Fitting a nanobody to a helix, loop and strand on a monooxygenase

The chemical problem at this site was how to grip a surface that mixes small side chains, acidic groups and exposed backbone. Small side chains offer little area to bury, and polar groups are costly to strip of water unless the binder supplies new partners. The target was an antibiotic biosynthesis monooxygenase from Pseudonocardiaceae, and the binder was a nanobody. All the structures here were modelled, so read every effect on binding as a prediction.

Target sequence: MAVRMTLTMQVGTTDADEFITRCRPAADYAATVEGCLGQAITARDLADGVTEFVITSDWTDRESFHRFETSEEQDRVTAPLAALRRSARMELAEIGAQQ

Starting nanobody: QVQLVESGGGSVQAGGSLRLSCAASGSGFILGVAGWYRQAPGKQRELVAAITGDGSTKYADFVKGRFTISRDNAKNTVYLQMNSLKPEDTAVYYCKAFISYIGELLVQKAYWGQGTQVTVSS

Here is the predicted structure of the unmutated complex.
Amino acid sequence: MAVRMTLTMQVGTTDADEFITRCRPAADYAATVEGCLGQAITARDLADGVTEFVITSDWTDRESFHRFETSEEQDRVTAPLAALRRSARMELAEIGAQQ
Amino acid sequence: QVQLVESGGGSVQAGGSLRLSCAASGSGFILGVAGWYRQAPGKQRELVAAITGDGSTKYADFVKGRFTISRDNAKNTVYLQMNSLKPEDTAVYYCKAFISYIGELLVQKAYWGQGTQVTVSS
């Protein structure tokens, strides 16, 4: 069953350009994994100088996502994001036989 | 509508070479990360090589320097040069590429080619 990861993160608006720059190596790594079906990043400014990023990625099954999420390379390419984000929330949902 | 068309497969003797090509047809898109995967009968599909839009490459361990992935962005084409071929390289080779249309930040979707057969005889 295909799954969608949705990751919602908040960063200071003055960090938003650097944050998206740090996201690219992670997005590139995900795209090299056979089970990745697609990705999207959107952003919106909130009050008090905060920018909210929503990242989605679609995967052929939970097992392909789990291998990706727990890989050493994923840990390495995402580590720089932690310095900029103030909060993070991740959801994983089945999306049926999509794509 | 984007389509990925593979070519360059065929039969060779062990030690031989083949060059695979994957051309993305259509217009109004950017070719992002692309790669080659292979599937032998009764086995799961596995990554062979991948290349990012800026040219960074990744190879499966079994490649051991025998294959080279490259891209020509002007032609929306990705290549796999396969040297020193072995019988265990026999498989259907599939091109996979992410296609982005003009958008805000990042929106991309993966497409697969139909596959091209590579057969290596001893």

Numbering runs sequentially along each chain, with no antibody scheme applied. Mutations always refer to the binder.

In the starting model, binder V33, A50, T52 and K58 faced the target helix carrying D28, A31 and T32. Binder Y37, K96, F98 and W112 gathered around the end of that helix and the following loop, while CDR3 ran alongside the target strand from L37 to I41. This design served as the current lead at the outset.

Trial 1 was L106A, and with it in place, predicted binding was about the same as for the current lead. This CDR3 leucine had rested against target I41 and made a backbone-to-backbone hydrogen bond with it. Alanine kept the bond but lost the packing, and a hydrogen bond from binder Q108 to target Q39 also disappeared. The leucine side chain therefore seemed dispensable, though the mutation was not kept.

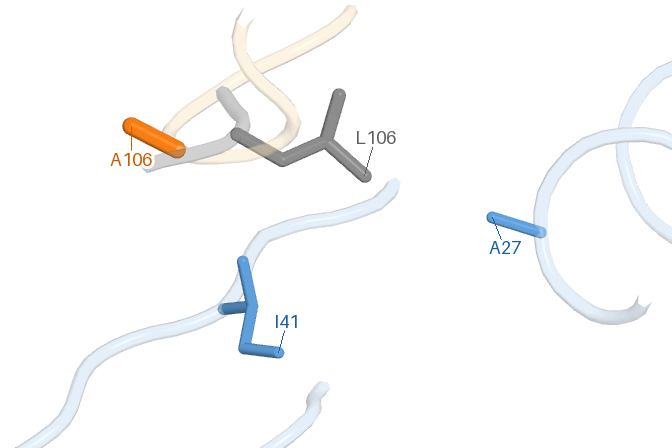
L106A near target A27 and I41, with the old side chain in gray, the new one in orange and target residues in blue. Only one of the repeated predictions is pictured each time, with dashes for its possible hydrogen bonds; the text goes by what most predictions agree on, which may be fewer bonds.

Trial 2, K58T/A110E, made the nanobody a far worse binder in the prediction. K58 in CDR2 had hydrogen-bonded to target T32, while A110 in CDR3 lay against target L37 and paired with its backbone. The variant could not be placed reliably on the target. Threonine may have been too short to reach T32, or glutamate too large and charged beside L37, but the two effects could not be separated. Both were dropped.

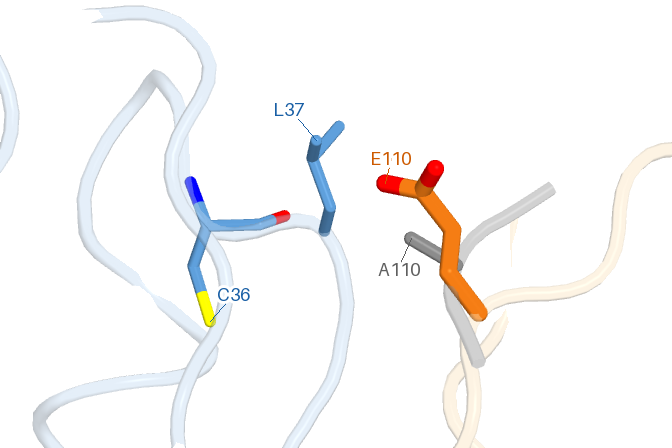
A110E beside target C36 and L37.

Trial 3 evaluated F98L/V107T, which was predicted to bind more weakly than the current lead. Both positions are in CDR3: F98 had covered target A31 and C36, and V107 had only grazed target Q39 and A40. No dependable arrangement of the complex emerged. Losing the flat ring was a plausible cause, although the new hydroxyl at 107 could also have contributed. The pair was discarded.

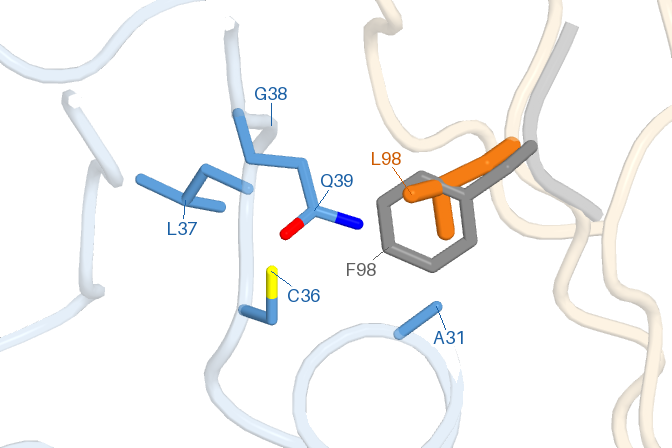
F98L with target A31, C36, L37, G38 and Q39.

In trial 4, S56P left the modelled interaction essentially unaffected. Neither serine nor proline at this CDR2 position made lasting contact with the target. The loop apparently tolerated a more constrained backbone without profiting from it, and serine stayed.

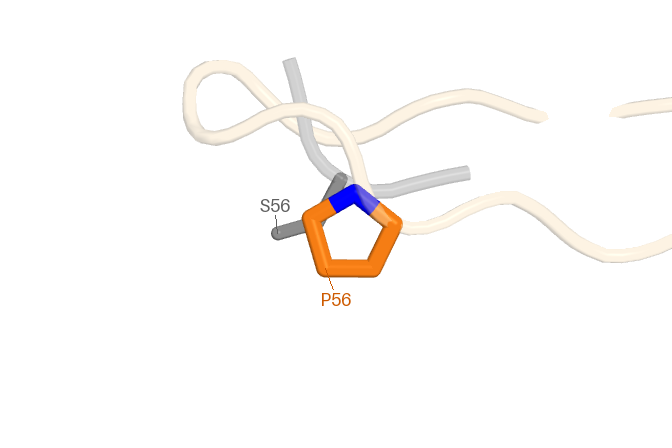
S56P, with no target residue close enough to be drawn.

Trial 5 tried T52N, and the computed binding was looser than for the current lead. Threonine in CDR2 had sat against target D28. Asparagine still did, but the hydrogen bond between binder K58 and target T32 was lost. Exchanging a compact, branched side chain for a longer amide may have disturbed how CDR2 met the helix. T52 was retained.

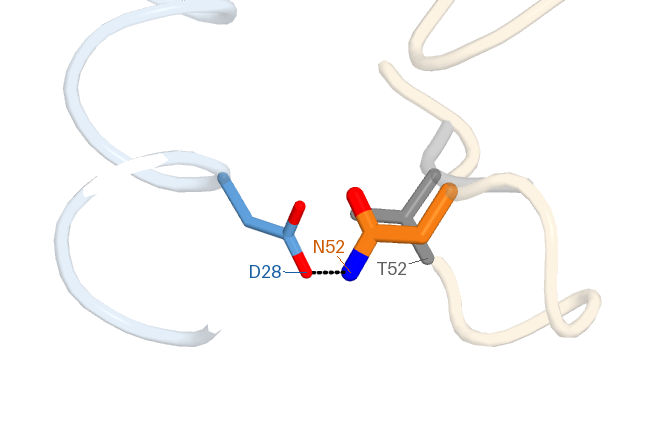
T52N next to target D28.

In trial 6, with the current lead as baseline, F98I sharply lowered predicted affinity. The ring's contacts with target A31 and C36 gave way to a complex with no trustworthy geometry. This single mutation showed that a hydrophobic side chain alone was not enough at 98. Isoleucine branches close to the backbone and probably could not lie across this patch as a ring does. It was rejected.

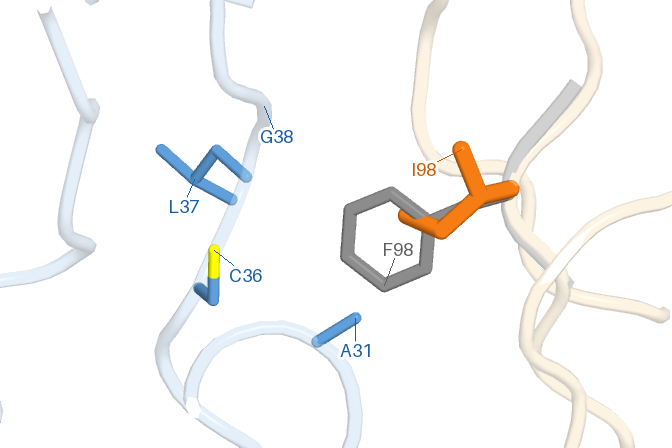
F98I laid onto the earlier design's pose, with target A31, C36, L37 and G38.

Trial 7 put V33I in place, and expected binding became far weaker than for the current lead. This CDR1 valine had nestled against target D28 and A31, whereas the isoleucine variant found no convincing placement. Isoleucine adds just one carbon, which suggests there was very little spare room against the helix. Valine stayed.

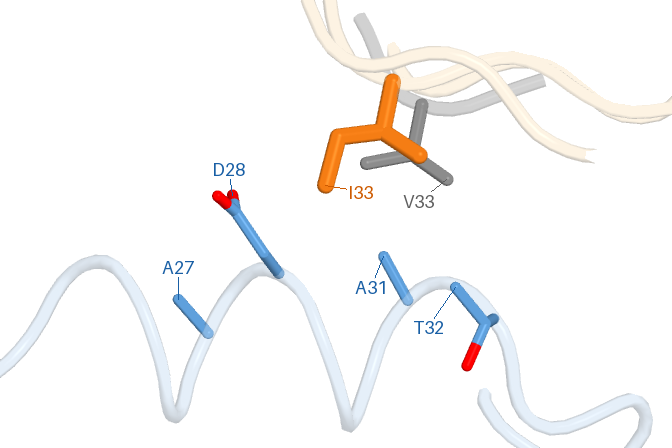
V33I facing target A27, D28, A31 and T32.

Trial 8, K96V/F98I, gave a nanobody predicted to bind far worse. K96 in CDR3 had hydrogen-bonded to the backbone of target V33, E34 and C36, and F98 had covered target A31 and C36. The model of the variant was too uncertain to yield contacts. A lysine amine suits a cluster of backbone carbonyls, and valine cannot replace it chemically. However, F98I had been very damaging alone, so this trial did not establish the cost of K96V. Neither was kept.

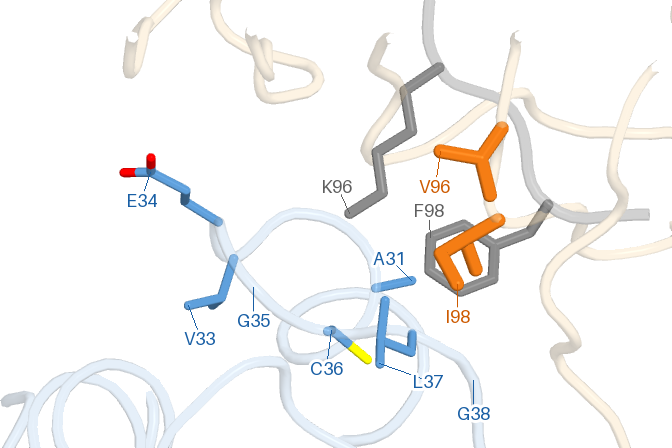
K96V/F98I with target A31 and the stretch from V33 to G38.

Trial 9 evaluated A50S, and modelled binding was weaker than for the current lead. Both alanine and serine at this CDR2 position touched target T32, but with serine, binder K58 no longer hydrogen-bonded to that threonine. The added hydroxyl may have been awkward in a close fit that suited a plain methyl group. Alanine was retained.

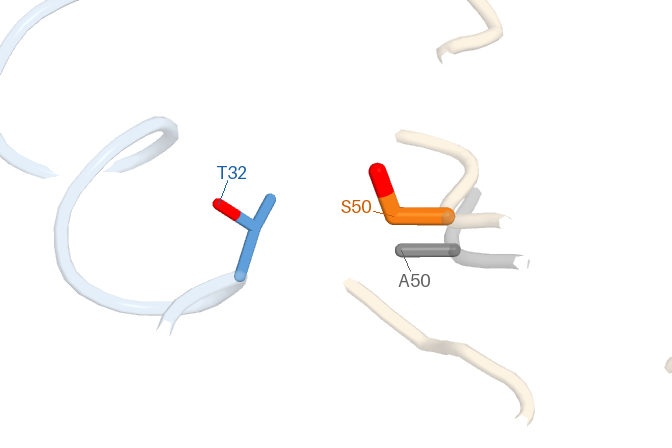
A50S against target T32.

In trial 10, A34V favored the interaction in the prediction. Neither residue at this CDR1 position had sustained contact with the target, and the only gain was elsewhere, where binder Q108 now lay against target Q39. Valine may have firmed up the nanobody beneath its binding loops, but the contacts did not settle the cause. The A34V design became the current lead.

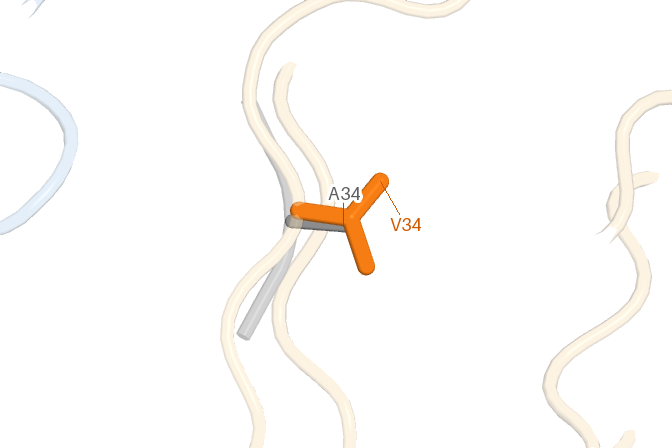
A34V, with no target residue within drawing range.

Trial 11 tried F98W, and binding was expected to be far looser than for the current lead. Phenylalanine had fitted over target A31 and C36, but with tryptophan the complex had no well-defined arrangement. Aromatic character was thus not sufficient either, and the fused rings were probably too bulky for the space. F98 stayed.

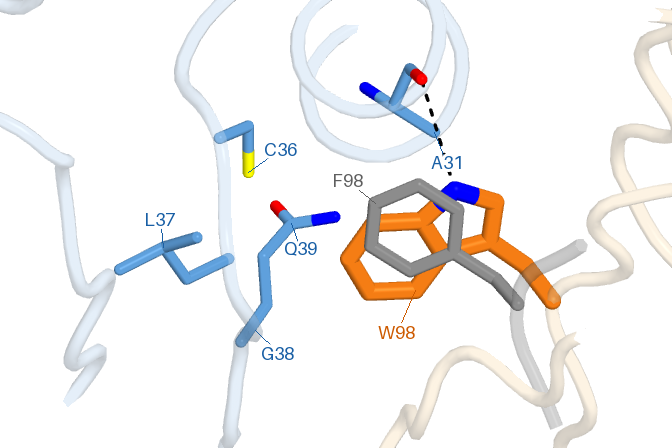
F98W with target A31, C36, L37, G38 and Q39.

In trial 12, V33F cut predicted affinity far below that of the current lead. Valine's contacts with target D28 and A31 were again replaced by an unreliable model. Together with V33I, this pointed to a size limit against the helix, whether the extra bulk was aliphatic or aromatic. The mutation was dropped.

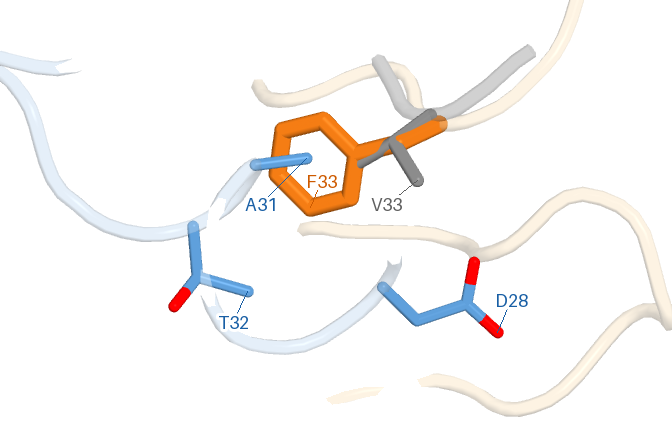
V33F facing target D28, A31 and T32.

Trial 13 introduced L105F/K109Q, both in CDR3, and computed binding stayed about level with the current lead. L105 had touched target I20, I41 and T42, and phenylalanine kept I20 and I41 while losing T42. At 109, lysine and glutamine alike only brushed target L37 and G38. A larger hydrophobe and the removal of a charge together brought no evident benefit, so neither was adopted.

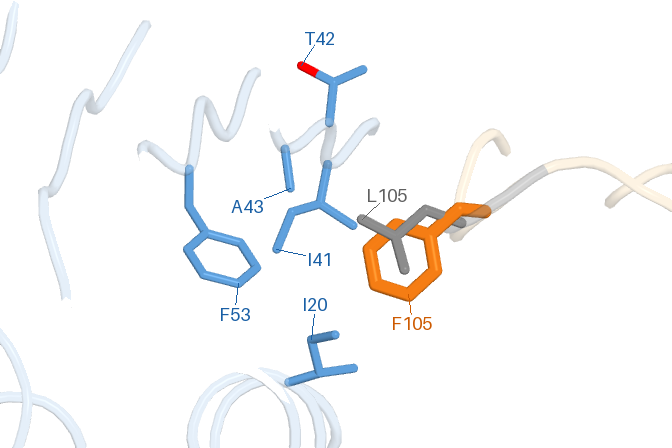
L105F among target I20, I41, T42, A43 and F53.

Trial 14, T52S, made the nanobody bind worse in the model. Threonine had pressed against target D28, while serine scarcely reached it. Serine keeps the hydroxyl but lacks the methyl group. Since asparagine had also fared worse, threonine's branched shape probably mattered more than polarity alone, and it was kept.

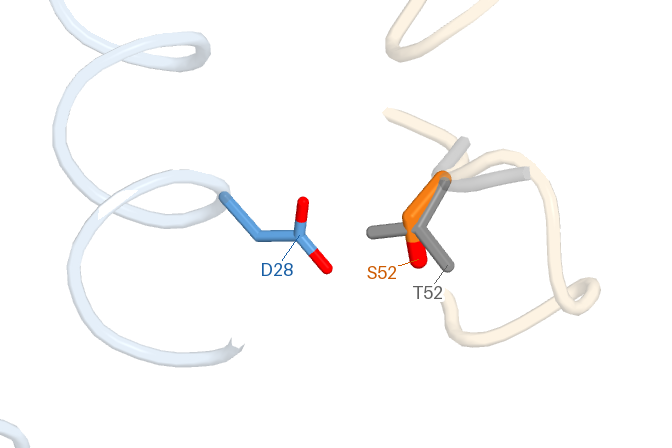
T52S next to target D28.

Trial 15 evaluated Y101D/L106T, which was predicted to bind more strongly than the current lead. CDR3 position 101 had no persistent target contact before or after. T106 preserved leucine's backbone pairing and packing with target I41 and added a hydrogen bond to that residue's backbone, as suits a short hydroxyl side chain beside a strand. Binder F98 gained contact with target G38 and binder V107 with target A40, while binder L105 left target I41 and T42.

The new hydrogen bond is an attractive explanation, and it fits the indifference to alanine at 106, but Y101D could also have reshaped the loop. Both mutations were carried forward in the current lead.

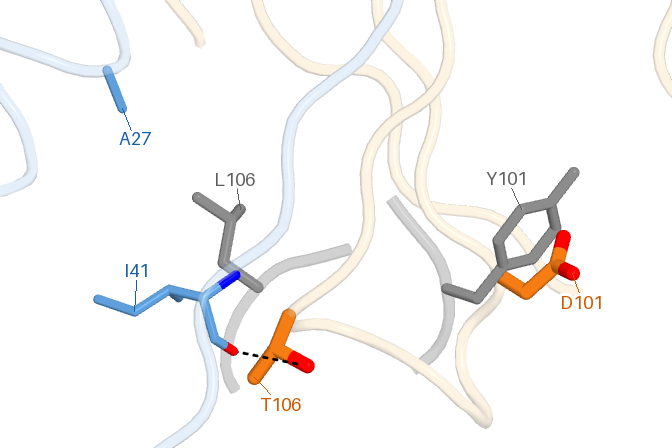
L106T from the Y101D/L106T variant, near target A27 and I41.

In trial 16, F98H left the predicted interaction about unchanged. Phenylalanine had by now been contacting target A31, C36 and G38. Histidine kept A31 and C36, lost G38 and added a hydrogen bond to the A31 backbone. Set beside leucine, isoleucine and tryptophan, this suggested that the position suited a single flat ring, even a polar one. With no clear gain, phenylalanine stayed.

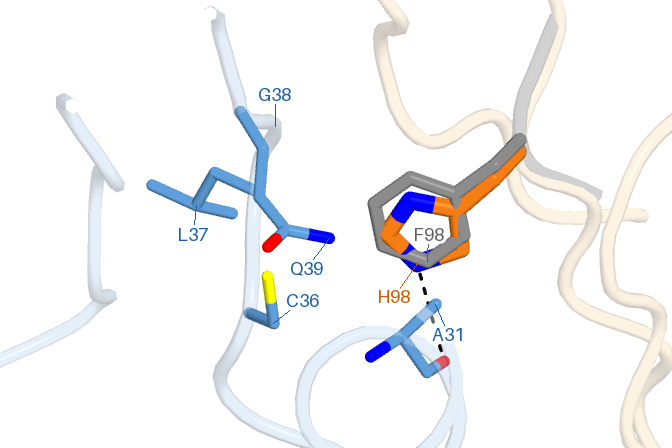
F98H with target A31, C36, L37, G38 and Q39.

In trial 17, L105P raised predicted affinity above that of the current lead. In that lead, L105 no longer made regular contact with the target, and proline made none either, so contacts did not explain the gain. Proline may have helped hold CDR3 in a suitable shape just ahead of the segment that pairs with the target strand. The mutation was kept.

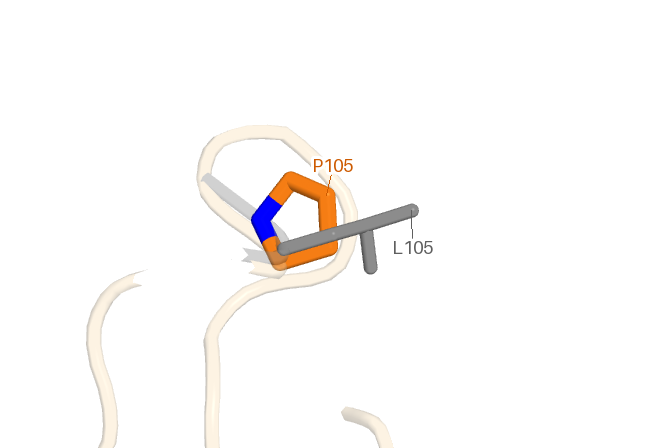
L105P, with no target residue near enough to be shown.

The best design overall was A34V/Y101D/L105P/L106T, predicted to bind far better than the starting nanobody, with a confidently modelled interface. Of its mutated residues, only T106 made steady contact with the target.

Final nanobody: QVQLVESGGGSVQAGGSLRLSCAASGSGFILGVVGWYRQAPGKQRELVAAITGDGSTKYADFVKGRFTISRDNAKNTVYLQMNSLKPEDTAVYYCKAFISDIGEPTVQKAYWGQGTQVTVSS

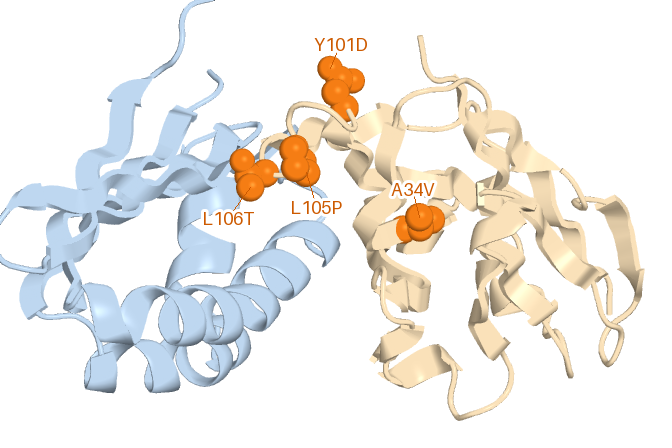
The whole final complex, with the target in pale blue, the binder in pale orange and the side chains that differ from the start as orange spheres.

Against the target helix, the predictions favored compact side chains: binder V33 on target D28 and A31, binder T52 on D28, and binder A50 on T32. They argued against enlarging 33, adding a hydroxyl at 50, or swapping the threonine at 52 for serine or asparagine. Binder 98 needed a single flat ring, phenylalanine or histidine, over target A31 and C36, with isoleucine and tryptophan the clearest things to avoid.

Around the target loop, the favored design kept binder K96 bonded to the backbone of target V33, E34 and C36. Framework Y37 bonded to the backbone of target T32 and, with W112, flanked target E34, which formed a salt bridge with binder R45. These roles rest on modelled contacts, since none of these residues was mutated alone. The bond from binder K58 to target T32 was absent from the final model and so appeared not to be essential.

Along the target strand, the predictions favored backbone pairing of binder A110, Q108 and T106 with target L37, Q39 and I41 respectively, with binder V107 against target A40. A large hydrophobe was unnecessary at 106, where threonine offered an extra hydrogen bond. Behind that contact surface, they favored valine at binder 34, proline at 105 and, in company with T106, aspartate at 101, possibly because these support the shape of the binding loops.